A tryptophan sits in one of the helices of our target, a YdhR family protein from Bradyrhizobium. The site around it mixes aromatic rings with charged side chains, spread over helices and a short loop. The binder is a nanobody of 113 residues.

Target sequence: MITAVVRYKLPPQIDYAACREHFHKIAPDFREVTGLISKHFIWSENGWAGGVYQWERIEDAKAFYTGPWLEGIIQRYGMKPQIDFYEVFAVTDNTRGKIELFKETVASKWL

Starting nanobody: QVQLQESGGGLVQAGGSLRLSCAASGNTPRLFLMGWYRQAPGKEREFVAAIWLSGVTNYADSVKGRFTISRDNAKNTVYLQMNSLKPEDTAVYYCASNTNNYWGQGTQVTVSS

Folding the sequences together gives this model.
């Protein structure tokens, strides 16, 4: 399991309400993303927005972040997104009452 | 696996119009994002337009107001309507889906003066 943290700065024409409205509109489409376990669409009062993604495999994440999504982000926000990948060692899921422990899942790409 | 087939390229005079099609086949209702890229000789491939399943669109600045991307979900097909064509739009146009895993063979668009 891989966590990806994606961040970008909102340009002046995209305020809080516009950011939320856009995220609400596109969120259902992410049900179709191969290898995506979950995504949180996030906004911060410091003017940064983005998403926190849980991926089954790093290969699916890399294919997604280098595809048309990337160009869409650059065009909408006027910058390349900051993307950081994290290997997940454990998950505590209190909603399901589960703890998952992971062995090595490190993908091929490292910074 | 998704297979992408581009069509609708050709030779057109400057100021003319052309409509590209990209038909997707294979087993995937997961074409949430489809797009067009182009590559002119000796240049890097560049983004043109993309459309989400939700209908949200993105355009490169060089084509805004002239090109329109659309999709027909019943046919798994995305279209690029290109109006007011210029010689600098001359390129091979490639369709891409959800990820960068597959590109079609491309369709040639040539705009003459």
């Amino acid at each position: 399991m891989i966590t990806a943290v994606v961040r970008y700065k909102l340009p002046p024409q995209i305020d809080y309400a516009a950011c939320r409205e856009h995220f609400h509109k596109i969120a259902p489409d992410f049900r179709e993303v191969t290898g995506l376990i979950s995504k949180h669409f996030i906004w911060s009062e410091n003017g940064w927005a983005g998403g926190v993604y849980q991926w089954e495999r790093i290969e699916d994440a890399k294919a997604f972040y280098t595809g048309p999504w990337l160009e869409g982000i650059i065009q909408r926000y006027g910058m390349k997104p900051q993307i950081d990948f994290y290997e997940v060692f454990a998950v505590t899921d209190n909603t399901r009452g589960k703890i998952e422990l992971f062995k090595e899942t490190v993908a091929s790409k490292w910074l | 696996q998704v297979q992408l087939q581009e069509s609708g390229g050709g030779l057109v005079q400057a100021g003319g119009s052309l409509r590209l099609s990209c038909a997707a086949s294979g087993n995937t209702p997961r074409l949430f994002l489809m797009g067009w890229y182009r590559q002119a000789p000796g240049k890097e491939r560049e983004f043109v337009a993309a459309i989400w399943l939700s209908g949200v669109t993105n355009y490169a600045d060089s084509v805004k107001g002239r090109f329109t991307i659309s999709r027909d979900n019943a046919k798994n097909t995305v279209y690029l309507q290109m109006n007011s064509l210029k010689p600098e739009d001359t390129a091979v146009y490639y369709c891409a889906s959800n990820t960068n895993n597959y590109w079609g063979q491309g369709t040639q668009v040539t705009v003459s003066s």

Every structure and binding outcome here is computed rather than measured. Residues are numbered sequentially along each chain, without an antibody numbering scheme. Each candidate is built from the best design so far, called the reference, and compared with it. The first reference is the starting nanobody, which has no reliably predicted position on the target.

## Candidate 1: F32→Q/L53→P

With F32→Q in CDR1 and L53→P in CDR2, the predicted grip on the target is tighter than before. A definite binding arrangement emerges: the binder's Q32 lies against the target's E32 and V33 and hydrogen-bonds to the E32 backbone, while P53 rests on the target's D29. Glutamine offers polar groups that phenylalanine lacks, and proline may steady its loop, but their effects cannot be separated. Both edits enter the reference.

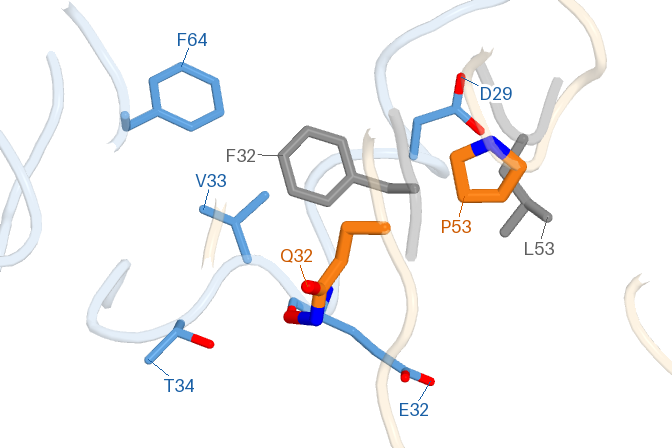
F32→Q/L53→P near the target's D29, E32 and V33, with old side chains in gray, new ones in orange and target residues in blue. The close-ups each come from a single predicted structure, whose polar contacts are dashed; the text follows the consensus of the predictions, so the two can differ.

## Candidate 2: V56→T/T99→W

Predicted recognition of the V56→T/T99→W variant's target is far poorer than the reference's. Previously, V56 in CDR2 leaned on the target's K25, and T99 in CDR3 grazed its T34 and F64. Now the binder cannot be placed reliably. Threonine adds polarity to a nonpolar contact and tryptophan adds considerable bulk, so either could be responsible. Neither is kept.

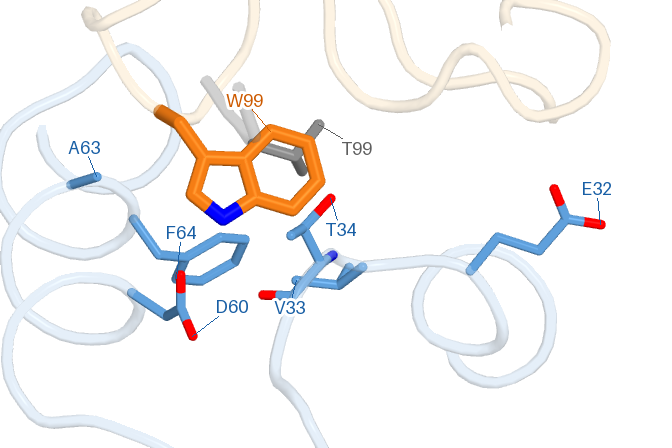
T99→W, laid onto the reference's pose, near the target's T34, A63 and F64.

## Candidate 3: N58→D

The N58→D variant, edited in CDR2, gains predicted affinity. Aspartate keeps asparagine's contact with the target's G72 and adds a salt bridge to its R76, which also hydrogen-bonds to the binder's backbone at T57. The binder's Q32 loses its hydrogen bond and N98 stops leaning on the target's F64, but the new charge pair seems to outweigh those losses. D58 is carried forward.

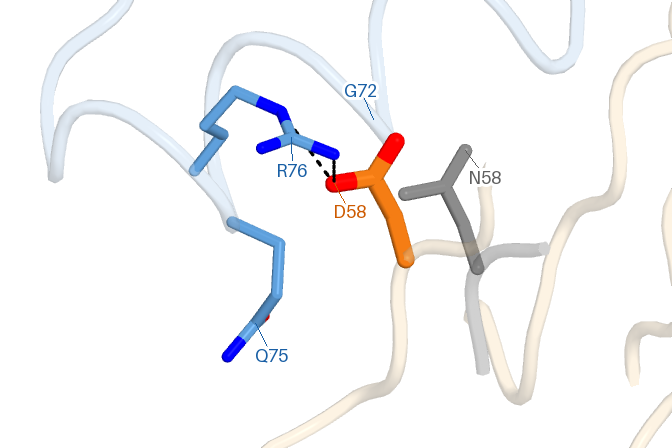
N58→D beside the target's G72, Q75 and R76.

## Candidate 4: S54→D

The modelled interaction between the target and the S54→D variant suffers badly. In the reference, this CDR2 serine hydrogen-bonds to the target's D29 through both backbone and side chain. Aspartate removes the hydroxyl donor and brings like charges together, a likely reason that no dependable complex is predicted. Serine stays.

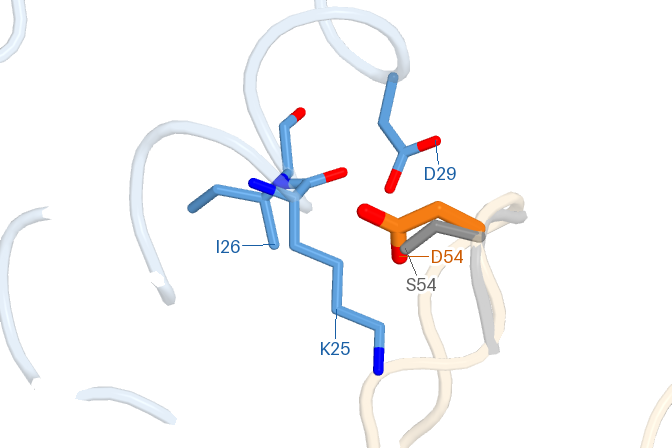
S54→D, laid onto the reference's pose, beside the target's K25, I26 and D29.

## Candidate 5: Q32→F/P53→L

Q32→F/P53→L restores the starting residues at both positions, and the predicted grip is much looser. The reference's Q32 only brushes the target's D29, E32 and V33, while P53 sits against D29. Without the pair, the binder's placement is uncertain again, even with D58 present. At least one of the two evidently matters, and both remain.

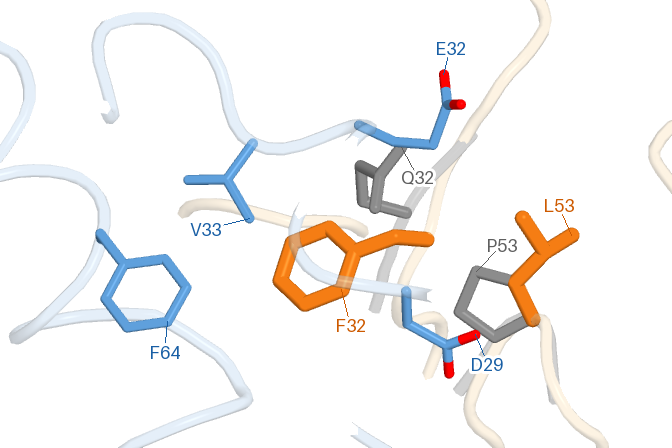
Q32→F/P53→L near the target's D29, E32 and V33.

## Candidate 6: L33→I

In the L33→I variant, predicted recognition improves over the reference. Both CDR1 side chains nestle against the target's P68 and W69, a nonpolar surface suited to either. Nearby, the binder's W52 trades contact with the target's F64 for I26. Isoleucine branches closer to the backbone and may fit more snugly, though the contacts alone do not explain the gain. I33 joins the reference.

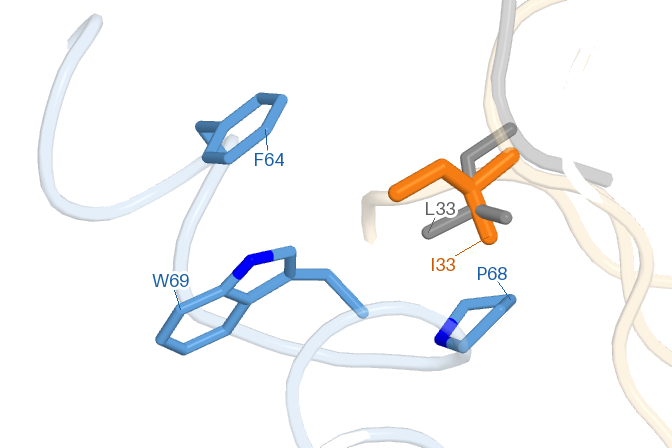
L33→I beside the target's F64, P68 and W69.

## Candidate 7: P53→N/A96→F

The P53→N/A96→F variant loses a great deal of predicted affinity, and its position on the target becomes unclear. P53 had rested on the target's D29, and A96 in CDR3 had just reached its P68. Asparagine may loosen CDR2, or phenylalanine may need more room than alanine leaves. Both edits are dropped.

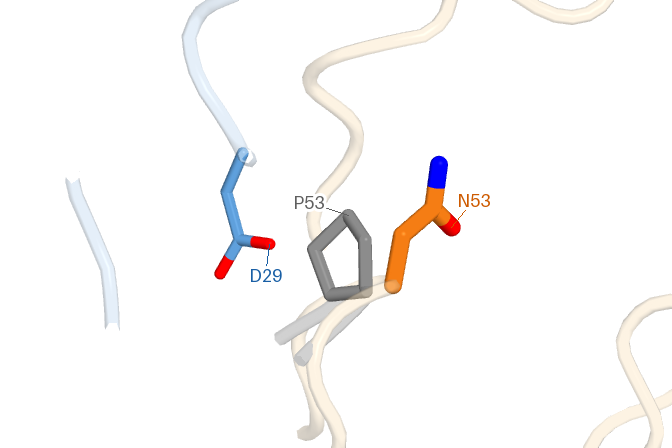
P53→N, laid onto the reference's pose, beside the target's D29.

## Candidate 8: V56→L

With V56→L, the predicted interaction suffers. Valine fits against the target's H22, K25 and I26, whereas leucine, despite being larger, only skims them. The binder's T57 also loses its backbone hydrogen bond to the target's R76, although its N101 gains one to T66. Both residues are hydrophobic, so the difference probably comes down to shape. Valine stays.

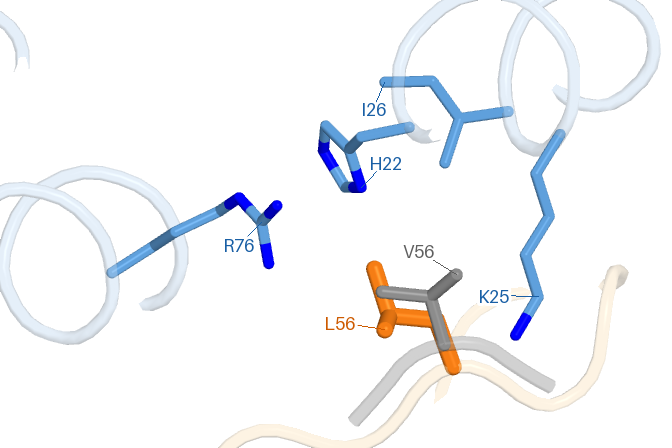
V56→L among the target's H22, K25, I26 and R76.

## Candidate 9: T57→V

The T57→V variant's computed grip is about as tight as before. This CDR2 position hydrogen-bonds to the target's R76 through its backbone, and valine does so just as threonine does. The side-chain hydroxyl appears dispensable, but with nothing gained, the reference keeps T57.

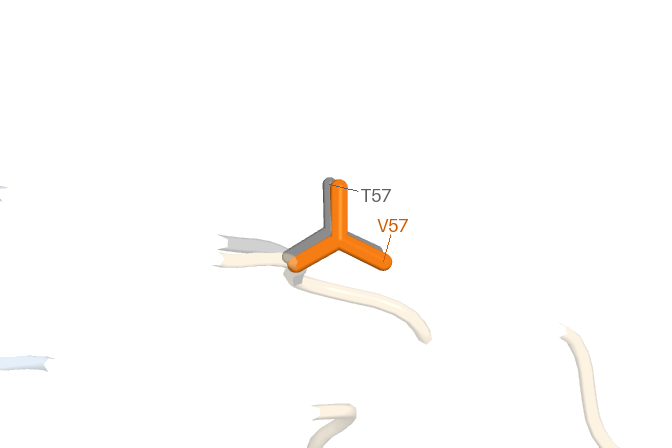
T57→V, with no target residue close enough to be drawn.

## Candidate 10: S54→Y

In the S54→Y variant, predicted recognition is far poorer, and no trustworthy arrangement is found. Tyrosine has a hydroxyl, but carries it at the end of a large ring, probably too far out to reproduce serine's hydrogen bond to the target's D29. Together with the aspartate result, this suggests the position needs a small donor. S54 remains.

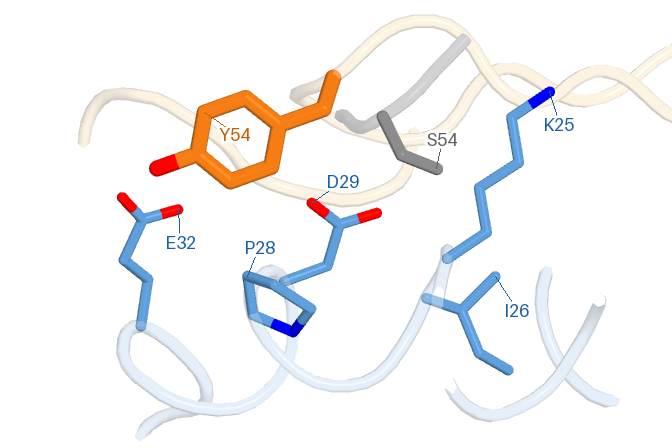
S54→Y, laid onto the reference's pose, near the target's K25, P28, D29 and E32.

## Candidate 11: A50→S

The A50→S variant gains predicted affinity. Alanine at this CDR2 position lightly touches the target's P68, and serine extends that light touch to G72. No new hydrogen bond appears, so the contacts offer little explanation beyond a possibly closer fit. S50 is carried forward.

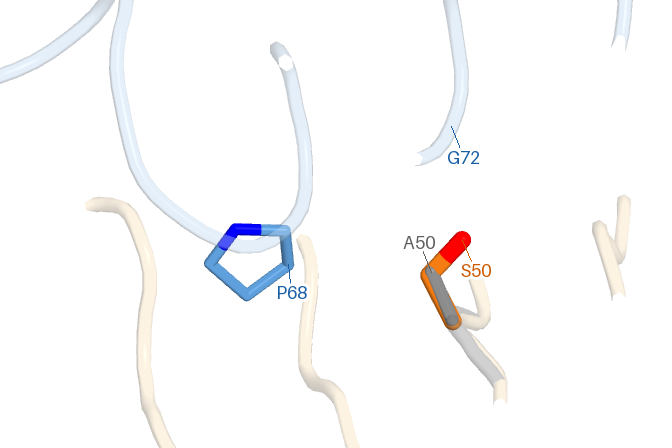
A50→S beside the target's P68 and G72.

## Candidate 12: Y59→K

The modelled interaction with the Y59→K variant is essentially unaffected. Tyrosine at this CDR2 position only grazes the target's Q75, while lysine forms a backbone hydrogen bond to it. That bond does not use lysine's charge and brings no clear benefit here. The reference is unchanged.

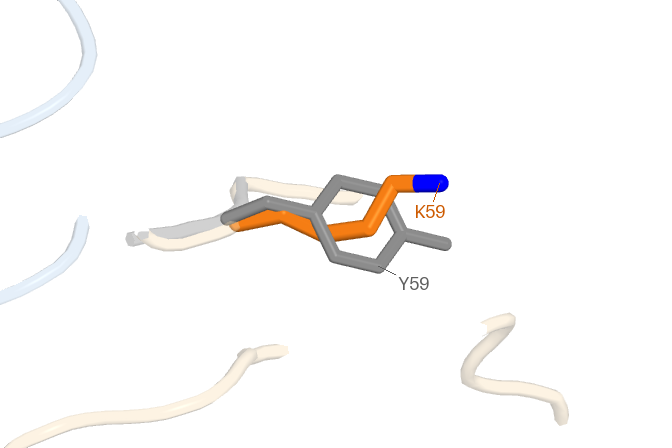
Y59→K, with no target residue close enough to be drawn.

## Candidate 13: W52→Y/Y59→T

With W52→Y/Y59→T, both in CDR2, the predicted grip is tighter. Tyrosine retains tryptophan's contacts with the target's I26, D29 and F30 but gives up W69. T59 makes a backbone hydrogen bond to the target's Q75, and the binder's D58 now lies against Q75 too.

Lysine made the same backbone bond without a gain, which hints that the smaller ring at 52 helps, but neither edit is tested alone. Both enter the reference.

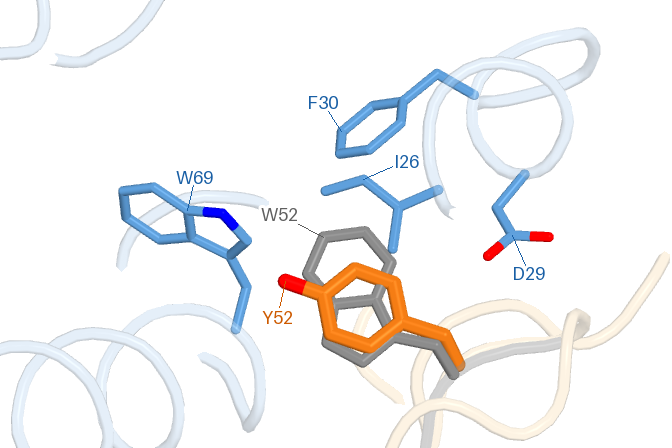
W52→Y among the target's I26, D29, F30 and W69.

## Candidate 14: D58→P

In the D58→P variant, predicted recognition is far poorer. Proline still touches the target's G72 but loses Q75 and the salt bridge to R76. Farther away, the binder's R30, Q32 and Y52 slip from the target's E32, V33 and F30 respectively, while L31 picks up E32. Losing the charge and constraining the backbone plausibly unsettle the wider interface. D58 stays.

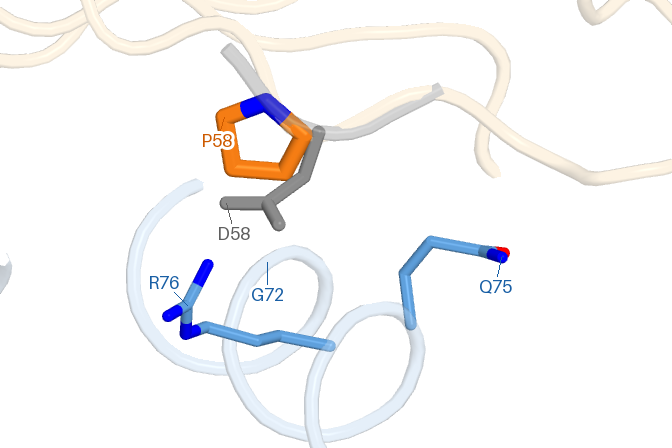
D58→P beside the target's G72, Q75 and R76.

## Candidate 15: D58→E

The D58→E variant roughly keeps its predicted affinity. Glutamate preserves the contacts with the target's G72, Q75 and R76, including the salt bridge, although the binder's T57 loses its backbone bond to R76. Alongside asparagine and proline, this suggests that negative charge matters more here than exact length. The reference retains aspartate.

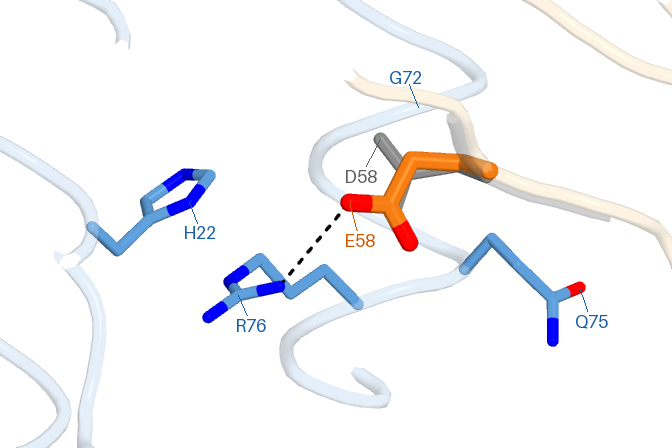
D58→E near the target's H22, G72, Q75 and R76.

## Candidate 16: R30→L/Y52→Q

With R30→L/Y52→Q, the predicted interaction suffers severely, leaving no reliable complex. In the reference, R30 in CDR1 forms a salt bridge with the target's E32, and Y52 covers its I26, D29 and F30. One edit removes a complementary charge and the other an aromatic surface, so either could explain the loss. Neither is kept.

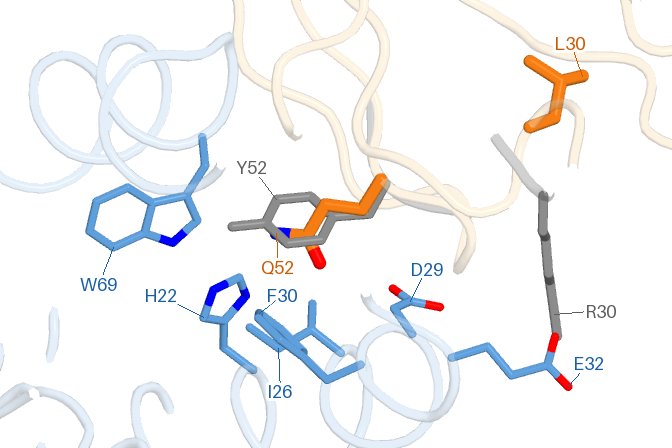
R30→L/Y52→Q, laid onto the reference's pose, near the target's I26, D29, F30 and E32.

## What this target wants

The best design is candidate 13, carrying F32→Q/L33→I/A50→S/W52→Y/L53→P/N58→D/Y59→T. It has a confidently modelled interface and is predicted to bind far better than the start.

Final nanobody: QVQLQESGGGLVQAGGSLRLSCAASGNTPRLQIMGWYRQAPGKEREFVASIYPSGVTDTADSVKGRFTISRDNAKNTVYLQMNSLKPEDTAVYYCASNTNNYWGQGTQVTVSS

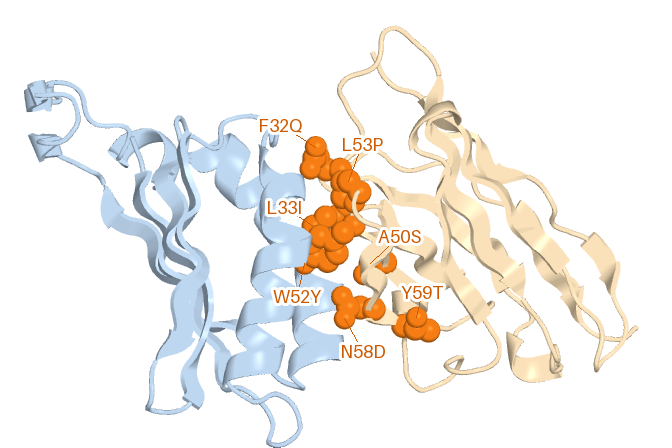
The final complex, with the target in pale blue, the binder in pale orange and side chains that differ from the start as orange spheres.

The predictions favor an interface carried largely by CDR2. It pairs a small hydrogen-bond donor, S54, with the target's D29, and an acidic residue at 58 with the target's R76. Compact V56 suits the target's K25 and I26, an aromatic ring at 52 covers its I26 and F30, and serine is preferred to alanine at 50. Binder positions 57 and 59 bond through their backbones and appear more tolerant.

In CDR1, the predictions favor isoleucine at 33 against the target's F64, P68 and W69, and Q32 in combination with CDR2's P53. The binder's R30 pairs with the target's E32, though it is never tested alone. Other contacts go unedited: N98 in CDR3 hydrogen-bonds to the backbone of the target's F64 and W69, while the framework's Y37, F47 and D61 meet the stretch bearing the target's E71 and Q75.

The single edits to avoid, by these predictions, are an acid or a large ring at binder position 54, leucine at 56 and proline at 58. Bulky aromatics at 96 or 99 and glutamine at 52 also deserve caution, though each appears only alongside another edit.